A binder for this site, on a glycosyltransferase 2-like domain-containing protein from Protostomia, had to satisfy two kinds of chemistry at once. The largely helical surface mixes aromatic rings and prolines, which call for close nonpolar packing, with charged side chains, which are costly to bury without a partner. All structures and outcomes here came from computational prediction, and none was confirmed by experiment.

Target: MKHQEDLPDTSIIVCFHNEAWSVLLRTVHSILDRTPDKLLREIILVDDFSDMPHTKDPLSKYMAQFPKVKIFRLQKREGLIRARLHGAAIAKGKVLTFLDSHCECVEG

Starting antibody Fv: VH: EVQLQQSGAEVVRSGASVKLSCTASGFSVDSSLLHWVKQRPEKGLEWIGWILDPDFPLYVPKFQGKATMTADTSSNTAYLQLSSLTSEDTAVYYCNAIVVSGNELVNYWGQGTLVTVSA VL: DIVMTQSQKFMSTSVGDRVSITCKASQNISNALAWYQQKPGQSPKLMIYSASSRNTGVPDRFTGSGSGTDFTLTISNMQSEDLADYFCQQTFSKYLTFGAGTKLELK

Numbering runs sequentially along each chain, without an antibody numbering scheme. Binder residues carry VH or VL, and unprefixed residues belong to the target.

In the starting model, VH covered the helix bearing R26 and H29, and its CDR-H3 lay across W21, P58 and Y62. VL reached D33, K61 and P67. Each trial was compared with the working design, meaning the best one up to that point.

## Trial 1: CDR-H2 and CDR-H3 edges

VH L58H + VH N103Y changed two peripheral residues: the leucine grazed D33, and the asparagine grazed P53 and P58. The variant ranked lower. It had no reliable pose, so the contacts could not explain the loss.

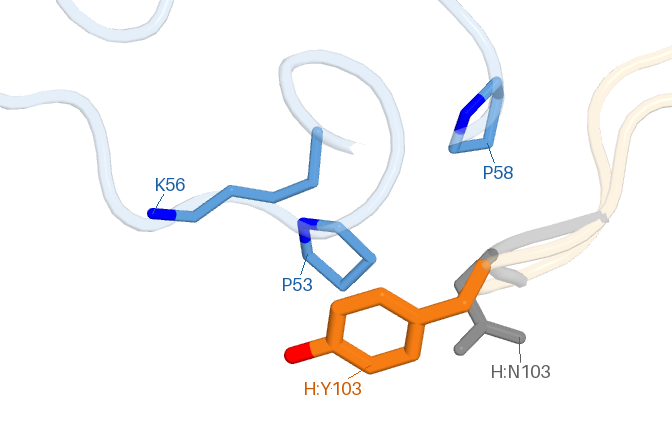
VH N103Y near target P53, K56 and P58, with the old side chain gray, the new one orange and target residues blue. Each close-up shows one of several predicted models, with close polar atoms joined by dashes; the discussion ignores those that don't recur across predictions.

## Trial 2: Two nonpolar contacts

In VH V100I + VL F92L, the valine had nestled against W21, H54 and P58, and the phenylalanine against P67. The pair was predicted to destabilize the complex greatly, and the pose became uncertain. Both replacements were still hydrophobic, which suggested that shape mattered at one or both positions.

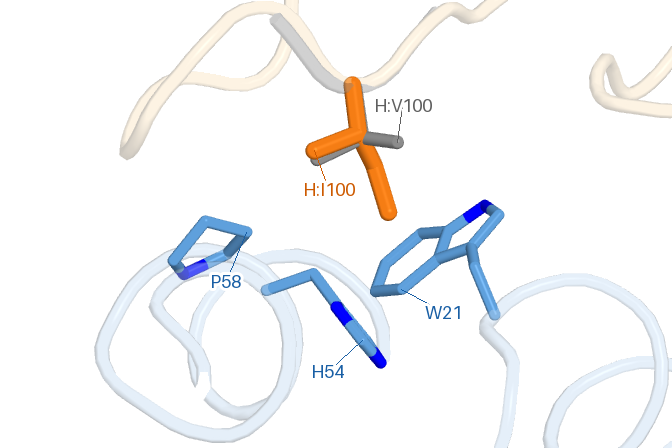
VH V100I, overlaid on the earlier pose, with target W21, H54 and P58.

## Trial 3: Partners of H29 and D33

VH W50E + VL K94R replaced a tryptophan lying against H29 and a lysine salt-bridged to D33. This came out far behind in the prediction, with no dependable pose. Arginine kept the positive charge, so trading a broad ring for a carboxylate seemed the likelier problem, though neither mutation was tested alone.

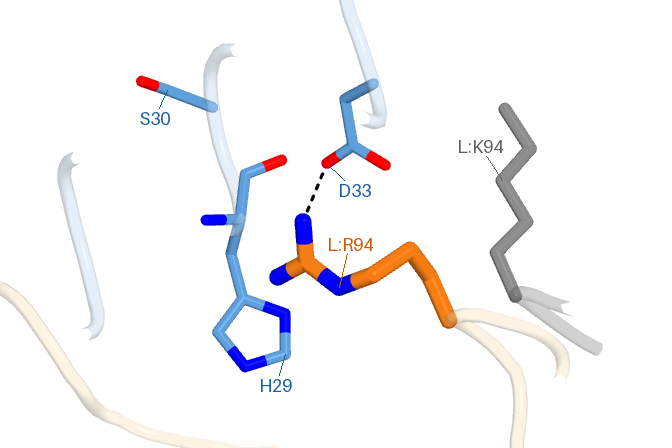
VL K94R with target H29, S30 and D33.

## Trial 4: Along the R26 helix

VH D30P + VH L33Q + VH L52G altered an aspartate brushing S22 and two leucines, which rested on H29 and R26 respectively. The result was a much poorer predicted binder that could not be placed with confidence. Removing both leucines plausibly stripped nonpolar cover from the helix, while proline and glycine may have changed the loop conformations.

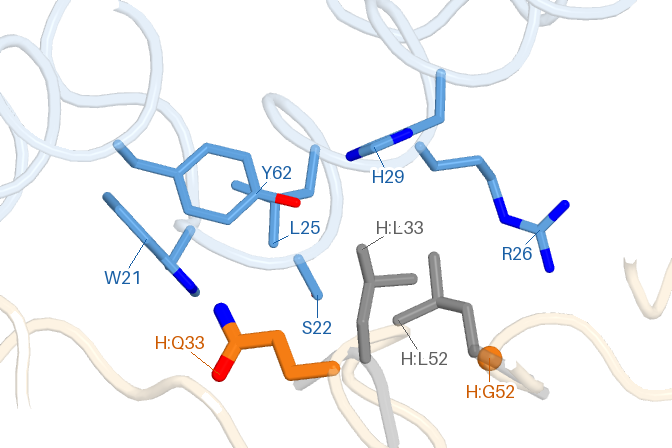
VH L33Q + VH L52G, overlaid on the earlier pose, with target residues including L25, R26 and H29.

## Trial 5: Around W21 and K61

Before VH S31F + VH L105I + VL Y49D, the serine skimmed W21 and S22, the leucine contacted W21, K61 and Y62, and the tyrosine lay along K61. The variant ranked far lower and gave no trustworthy pose. An aspartate might seem a natural match for lysine, but it could not have reproduced the ring's packing. Any of the three mutations may have been responsible.

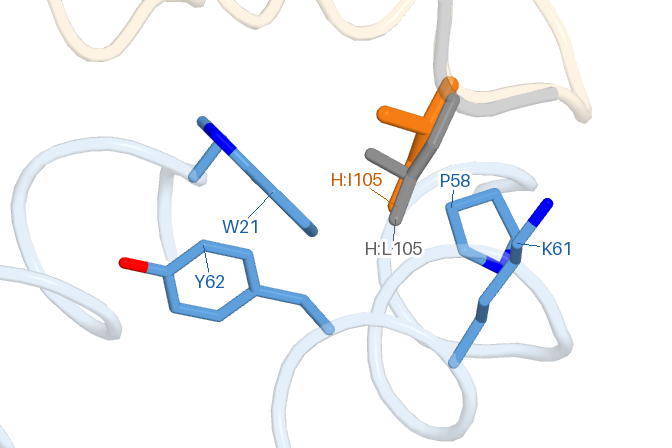
VH L105I with target W21, P58, K61 and Y62.

## Trial 6: CDR-H1

VH D30S + VH L33Y revisited the aspartate near S22 and the leucine on H29. The ranking was essentially unchanged, and the working design stayed. The serine remained marginal, and the tyrosine reached L25 as well as H29, but VH L52 lost its contact with R26. The gain and loss may have cancelled.

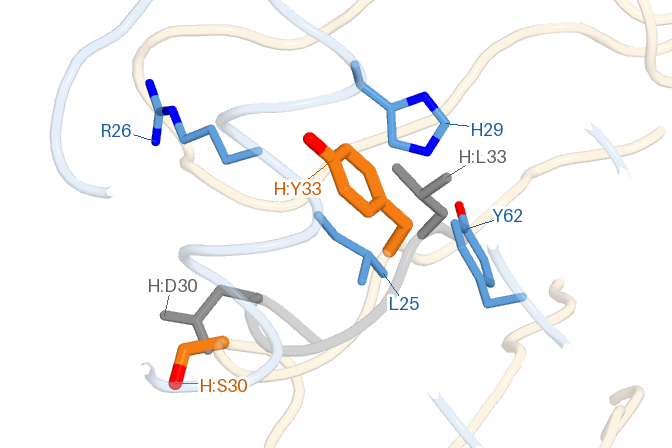
VH L33Y + VH D30S with target L25, R26, H29 and Y62.

## Trial 7: Three loops

VH S31D + VH F56H + VL T91S changed a phenylalanine set against R26 and S30, plus a serine only just touching W21 and S22 and a threonine only just touching Q65. It was predicted to destabilize the complex substantially, leaving the pose unresolved. The phenylalanine had the firmest contacts of the three, so its smaller, more polar replacement was the natural suspect.

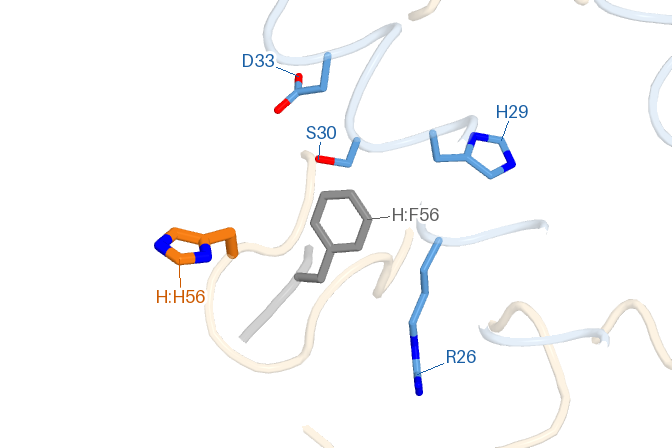
VH F56H with target R26, H29, S30 and D33.

## Trial 8: CDR-H3 and CDR-L3

VH G102V + VL T91N replaced a glycine loosely adjoining P53, H54 and P58 and the threonine near Q65. The pair came out behind in the prediction. Without a credible pose, the cause stayed unclear.

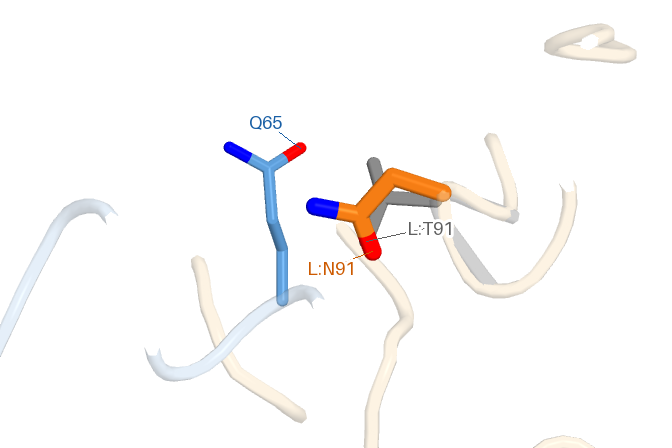
VL T91N, overlaid on the earlier pose, with target Q65.

## Trial 9: The VH rim

VH L58S + VH G102N + VH E104G involved only glancing contacts: the leucine with D33, the glycine with P53, H54 and P58, and the glutamate with P58 and K61. The variant ranked much lower, with no convincing pose. Such light contacts did not account for the drop, although relocating a glycine could have reshaped CDR-H3.

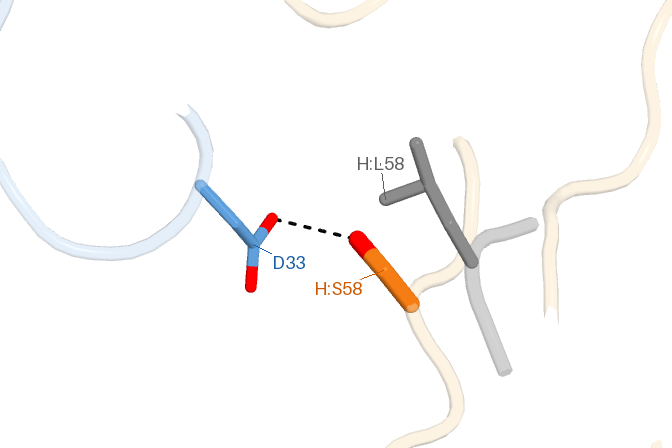
VH L58S with target D33.

## Trial 10: The CDR-H3 tip

VH G102Y + VH N103M enlarged two residues at the fringe of P53 and P58. The prediction put it about level with the working design, and it was not kept. Both new side chains settled against P53, and VL S50 gained a hydrogen bond to the A64 backbone. The tip evidently had room for bulk, but the added contacts brought no net benefit.

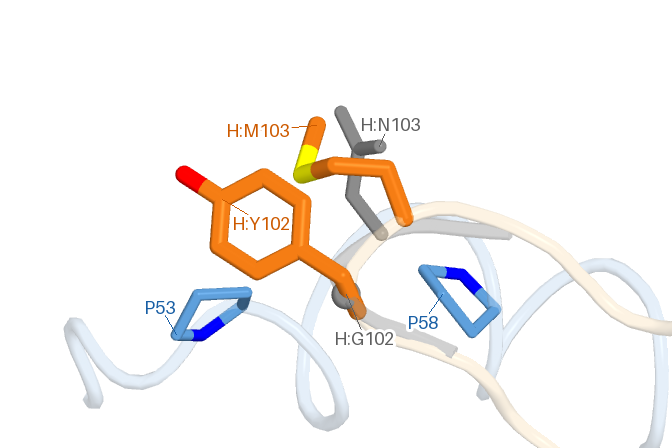
VH G102Y + VH N103M with target P53 and P58.

## Trial 11: VH 57 and VL 96

VH P57K + VL L96W changed two residues that had no consistent contact with the target. The pair was predicted to stabilize the complex and became the working design.

The lysine still made no steady contact, but the tryptophan reached F66. Elsewhere, VH L33 extended its packing to L25, and VL S50 hydrogen-bonded to the A64 backbone. The large ring probably filled space that leucine could not, though replacing the proline may also have helped by relaxing CDR-H2.

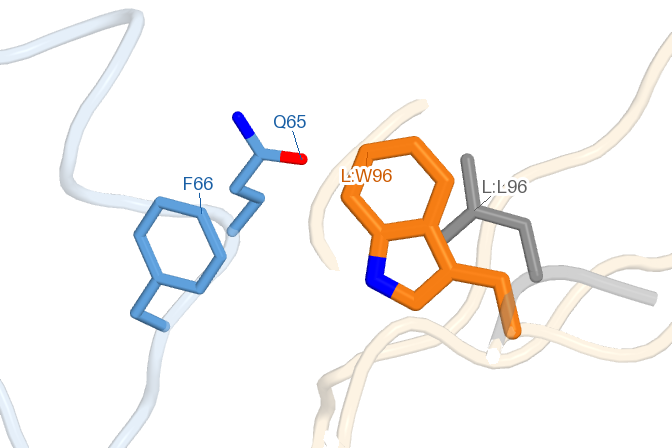
VL L96W with target Q65 and F66.

## Trial 12: Neighbors in CDR-H1

VH S32R + VH L33A replaced a serine grazing W21 and L25 and the leucine now packed against L25 and H29. This was a far poorer predicted binder, without a reliable pose. Alanine may have left a gap, and arginine may have crowded a nonpolar patch.

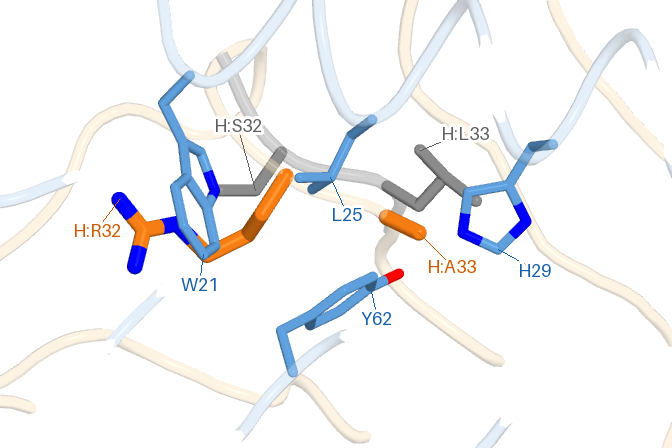
VH L33A + VH S32R with target W21, L25, H29 and Y62.

## Trial 13: VH 32 and VL 92

VH S32R + VL F92Y changed the same serine along with the phenylalanine, which in this working design only brushed D37 and P67. The variant ranked lower. The arginine lay against W21 and the tyrosine against P67, so lost packing at these positions did not explain the result. Bringing a charge into nonpolar surroundings was one possible cost.

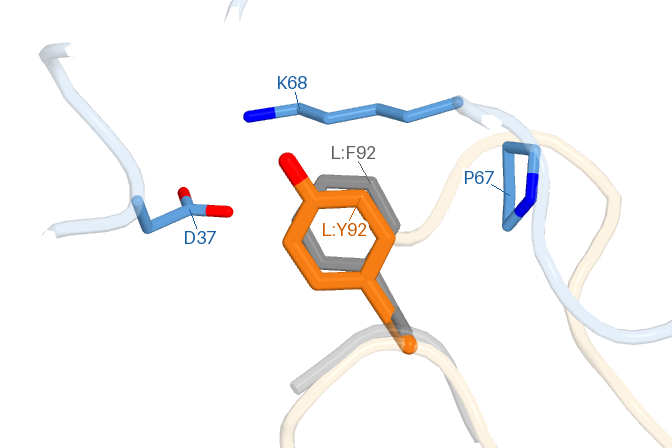
VL F92Y with target D37, P67 and K68.

## Trial 14: CDR-L1 and CDR-L3

In VL L33V + VL T91S + VL F92Y, the leucine had no steady target contact, the threonine was by now hydrogen-bonded to the Q65 backbone, and the phenylalanine brushed D37 and P67. The combination came out ahead in the prediction, and all three mutations were carried forward.

The valine stayed out of contact and the serine preserved the backbone bond. The tyrosine packed against P67 and hydrogen-bonded to D37, a plausible source of the gain because its hydroxyl offered something phenylalanine lacked. Its presence here also pointed to VH S32R as the likelier liability in trial 13.

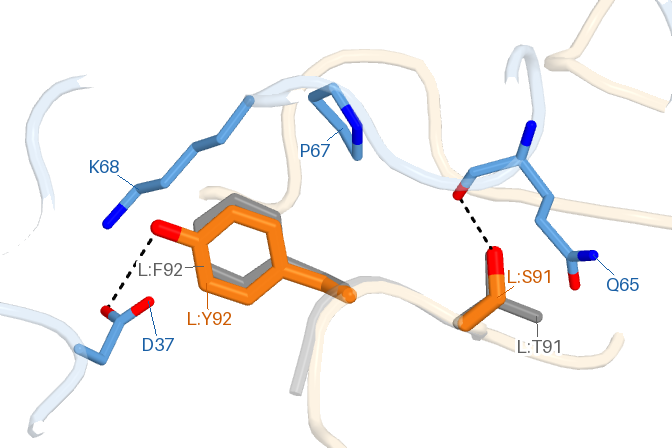
VL F92Y + VL T91S with target D37, Q65, P67 and K68.

## Trial 15: Three hydrophobic replacements

VH L33M + VH I98L + VL S50W changed the leucine on L25 and H29, an isoleucine on Y62, and the serine bonded to the A64 backbone. The variant ranked far lower.

Both VH replacements kept their partners, while the tryptophan exchanged the hydrogen bond for packing against K61, A64 and Q65. Contacts disappeared between VH W50 and H29, VL A32 and P67, and VL S91 and the Q65 backbone. The bulky ring may have pushed the binder out of register.

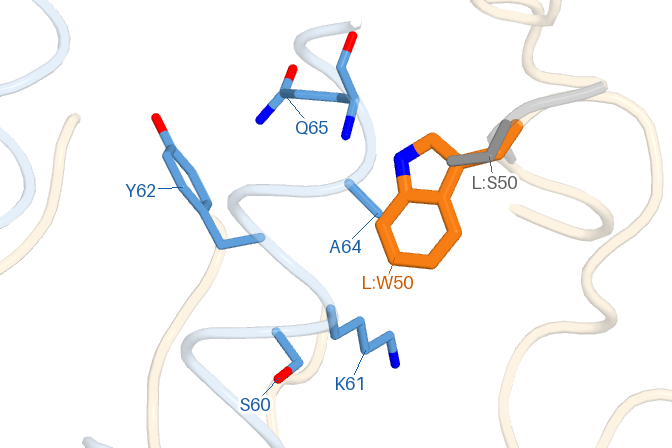
VL S50W with target residues including K61, A64 and Q65.

## Trial 16: Three VH leucines

VH L33Q + VH L58I + VH L105I replaced, in order, the leucine on L25 and H29, the one grazing D33, and the one that packed against W21, P58, K61 and Y62 while hydrogen-bonding to K61 through its backbone. It was predicted to destabilize the complex severely.

The glutamine left its old partners to contact and hydrogen-bond with Y62, although VH L52 picked up L25. VH I58 remained peripheral, and VH I105 lost both interactions with K61. Those losses probably outweighed the new contacts.

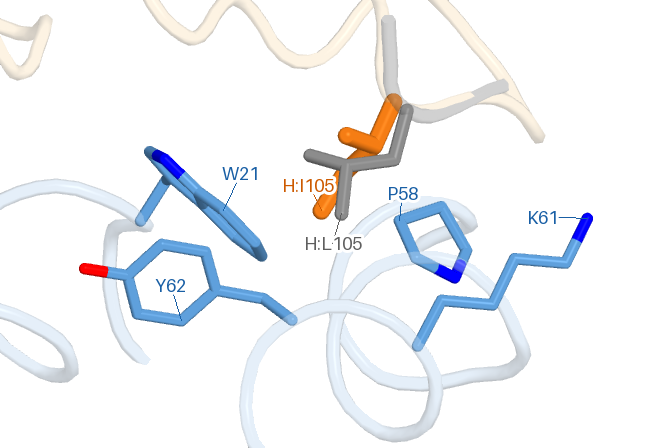
VH L105I with target W21, P58, K61 and Y62.

## Trial 17: Two aspartates

VH S31D + VH N103D added negative charge at a serine skimming W21 and S22 and an asparagine skimming P53 and P58. The ranking hardly moved, so the working design stood. Both aspartates stayed marginal and formed no salt bridge. With VH S31D tolerated here and VL T91S in trial 14, VH F56H looked more likely to have caused the drop in trial 7.

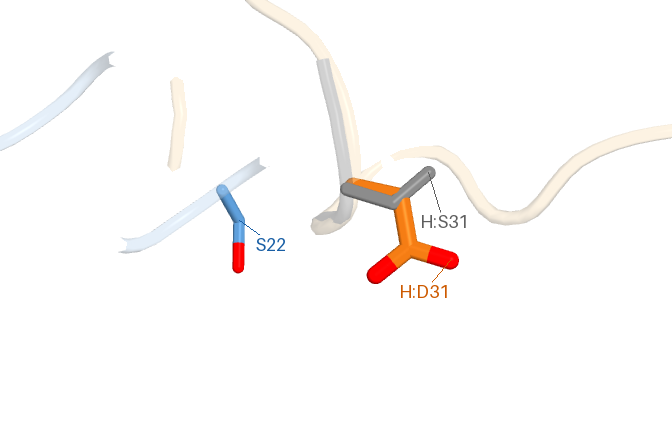
VH S31D with target S22.

## Trial 18: Charges near P67

VL S30E + VL Y92R replaced two residues resting on P67, the tyrosine also being hydrogen-bonded to D37. The variant was a better predicted binder and became the working design.

Both new side chains kept contact with P67, the arginine formed a salt bridge with D37, and VL S91 added packing against Q65. The new charge pair probably helped, despite the arginine lying close to the positive K68. The glutamate might have offset that repulsion, but its contribution was not isolated.

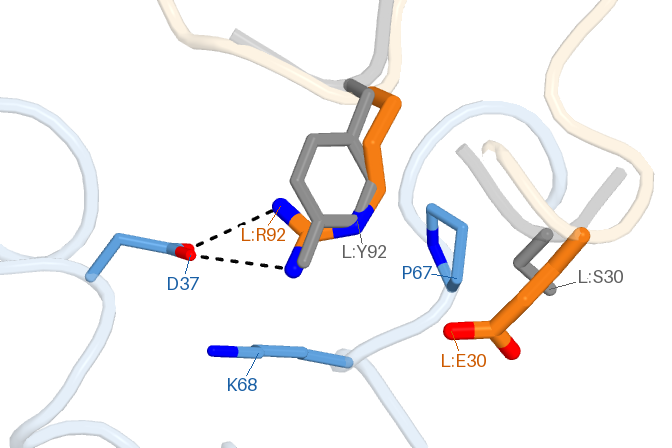
VL Y92R + VL S30E with target D37, P67 and K68.

## The resulting design

The trial 18 design was the best overall, ranking far higher than the start with a confidently predicted interface. It carried VH P57K + VL S30E + VL L33V + VL T91S + VL F92R + VL L96W, and its VL W96 now rested against Q65.

Final sequence: VH: EVQLQQSGAEVVRSGASVKLSCTASGFSVDSSLLHWVKQRPEKGLEWIGWILDPDFKLYVPKFQGKATMTADTSSNTAYLQLSSLTSEDTAVYYCNAIVVSGNELVNYWGQGTLVTVSA VL: DIVMTQSQKFMSTSVGDRVSITCKASQNIENAVAWYQQKPGQSPKLMIYSASSRNTGVPDRFTGSGSGTDFTLTISNMQSEDLADYFCQQSRSKYWTFGAGTKLELK

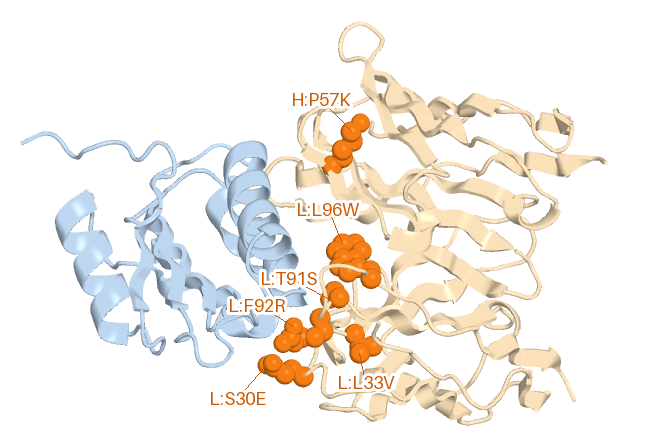
The whole final complex, with the target pale blue, the binder pale orange and side chains that differ from the start as orange spheres.

## What this target wants

Mutations always came in groups, so preferences at single positions were inferred. The predictions favored keeping the nonpolar VH core: VH L33, VH W50, VH L52 and VH F56 over the helix from L25 to S30, and VH I98, VH V100 and VH L105 over the patch around W21, P58 and Y62. Salt bridges from VH D53 to R26 and VL K94 to D33 were retained, as was VL Y49 along K61.

The favored changes lay mostly in VL: a large aromatic at VL 96, small hydroxyl side chains at VL 50 and VL 91 for the A64 and Q65 backbone, and a residue at VL 92 able to cover P67 while bonding to D37, with arginine beside VL E30 faring best.

Extra bulk or negative charge at the VH rim brought no predicted gain. The predictions disfavored combinations that shrank the core residues or made them polar, placed arginine at VH 32 or tryptophan at VL 50, or included seemingly mild swaps to isoleucine at VH 100 or VH 105.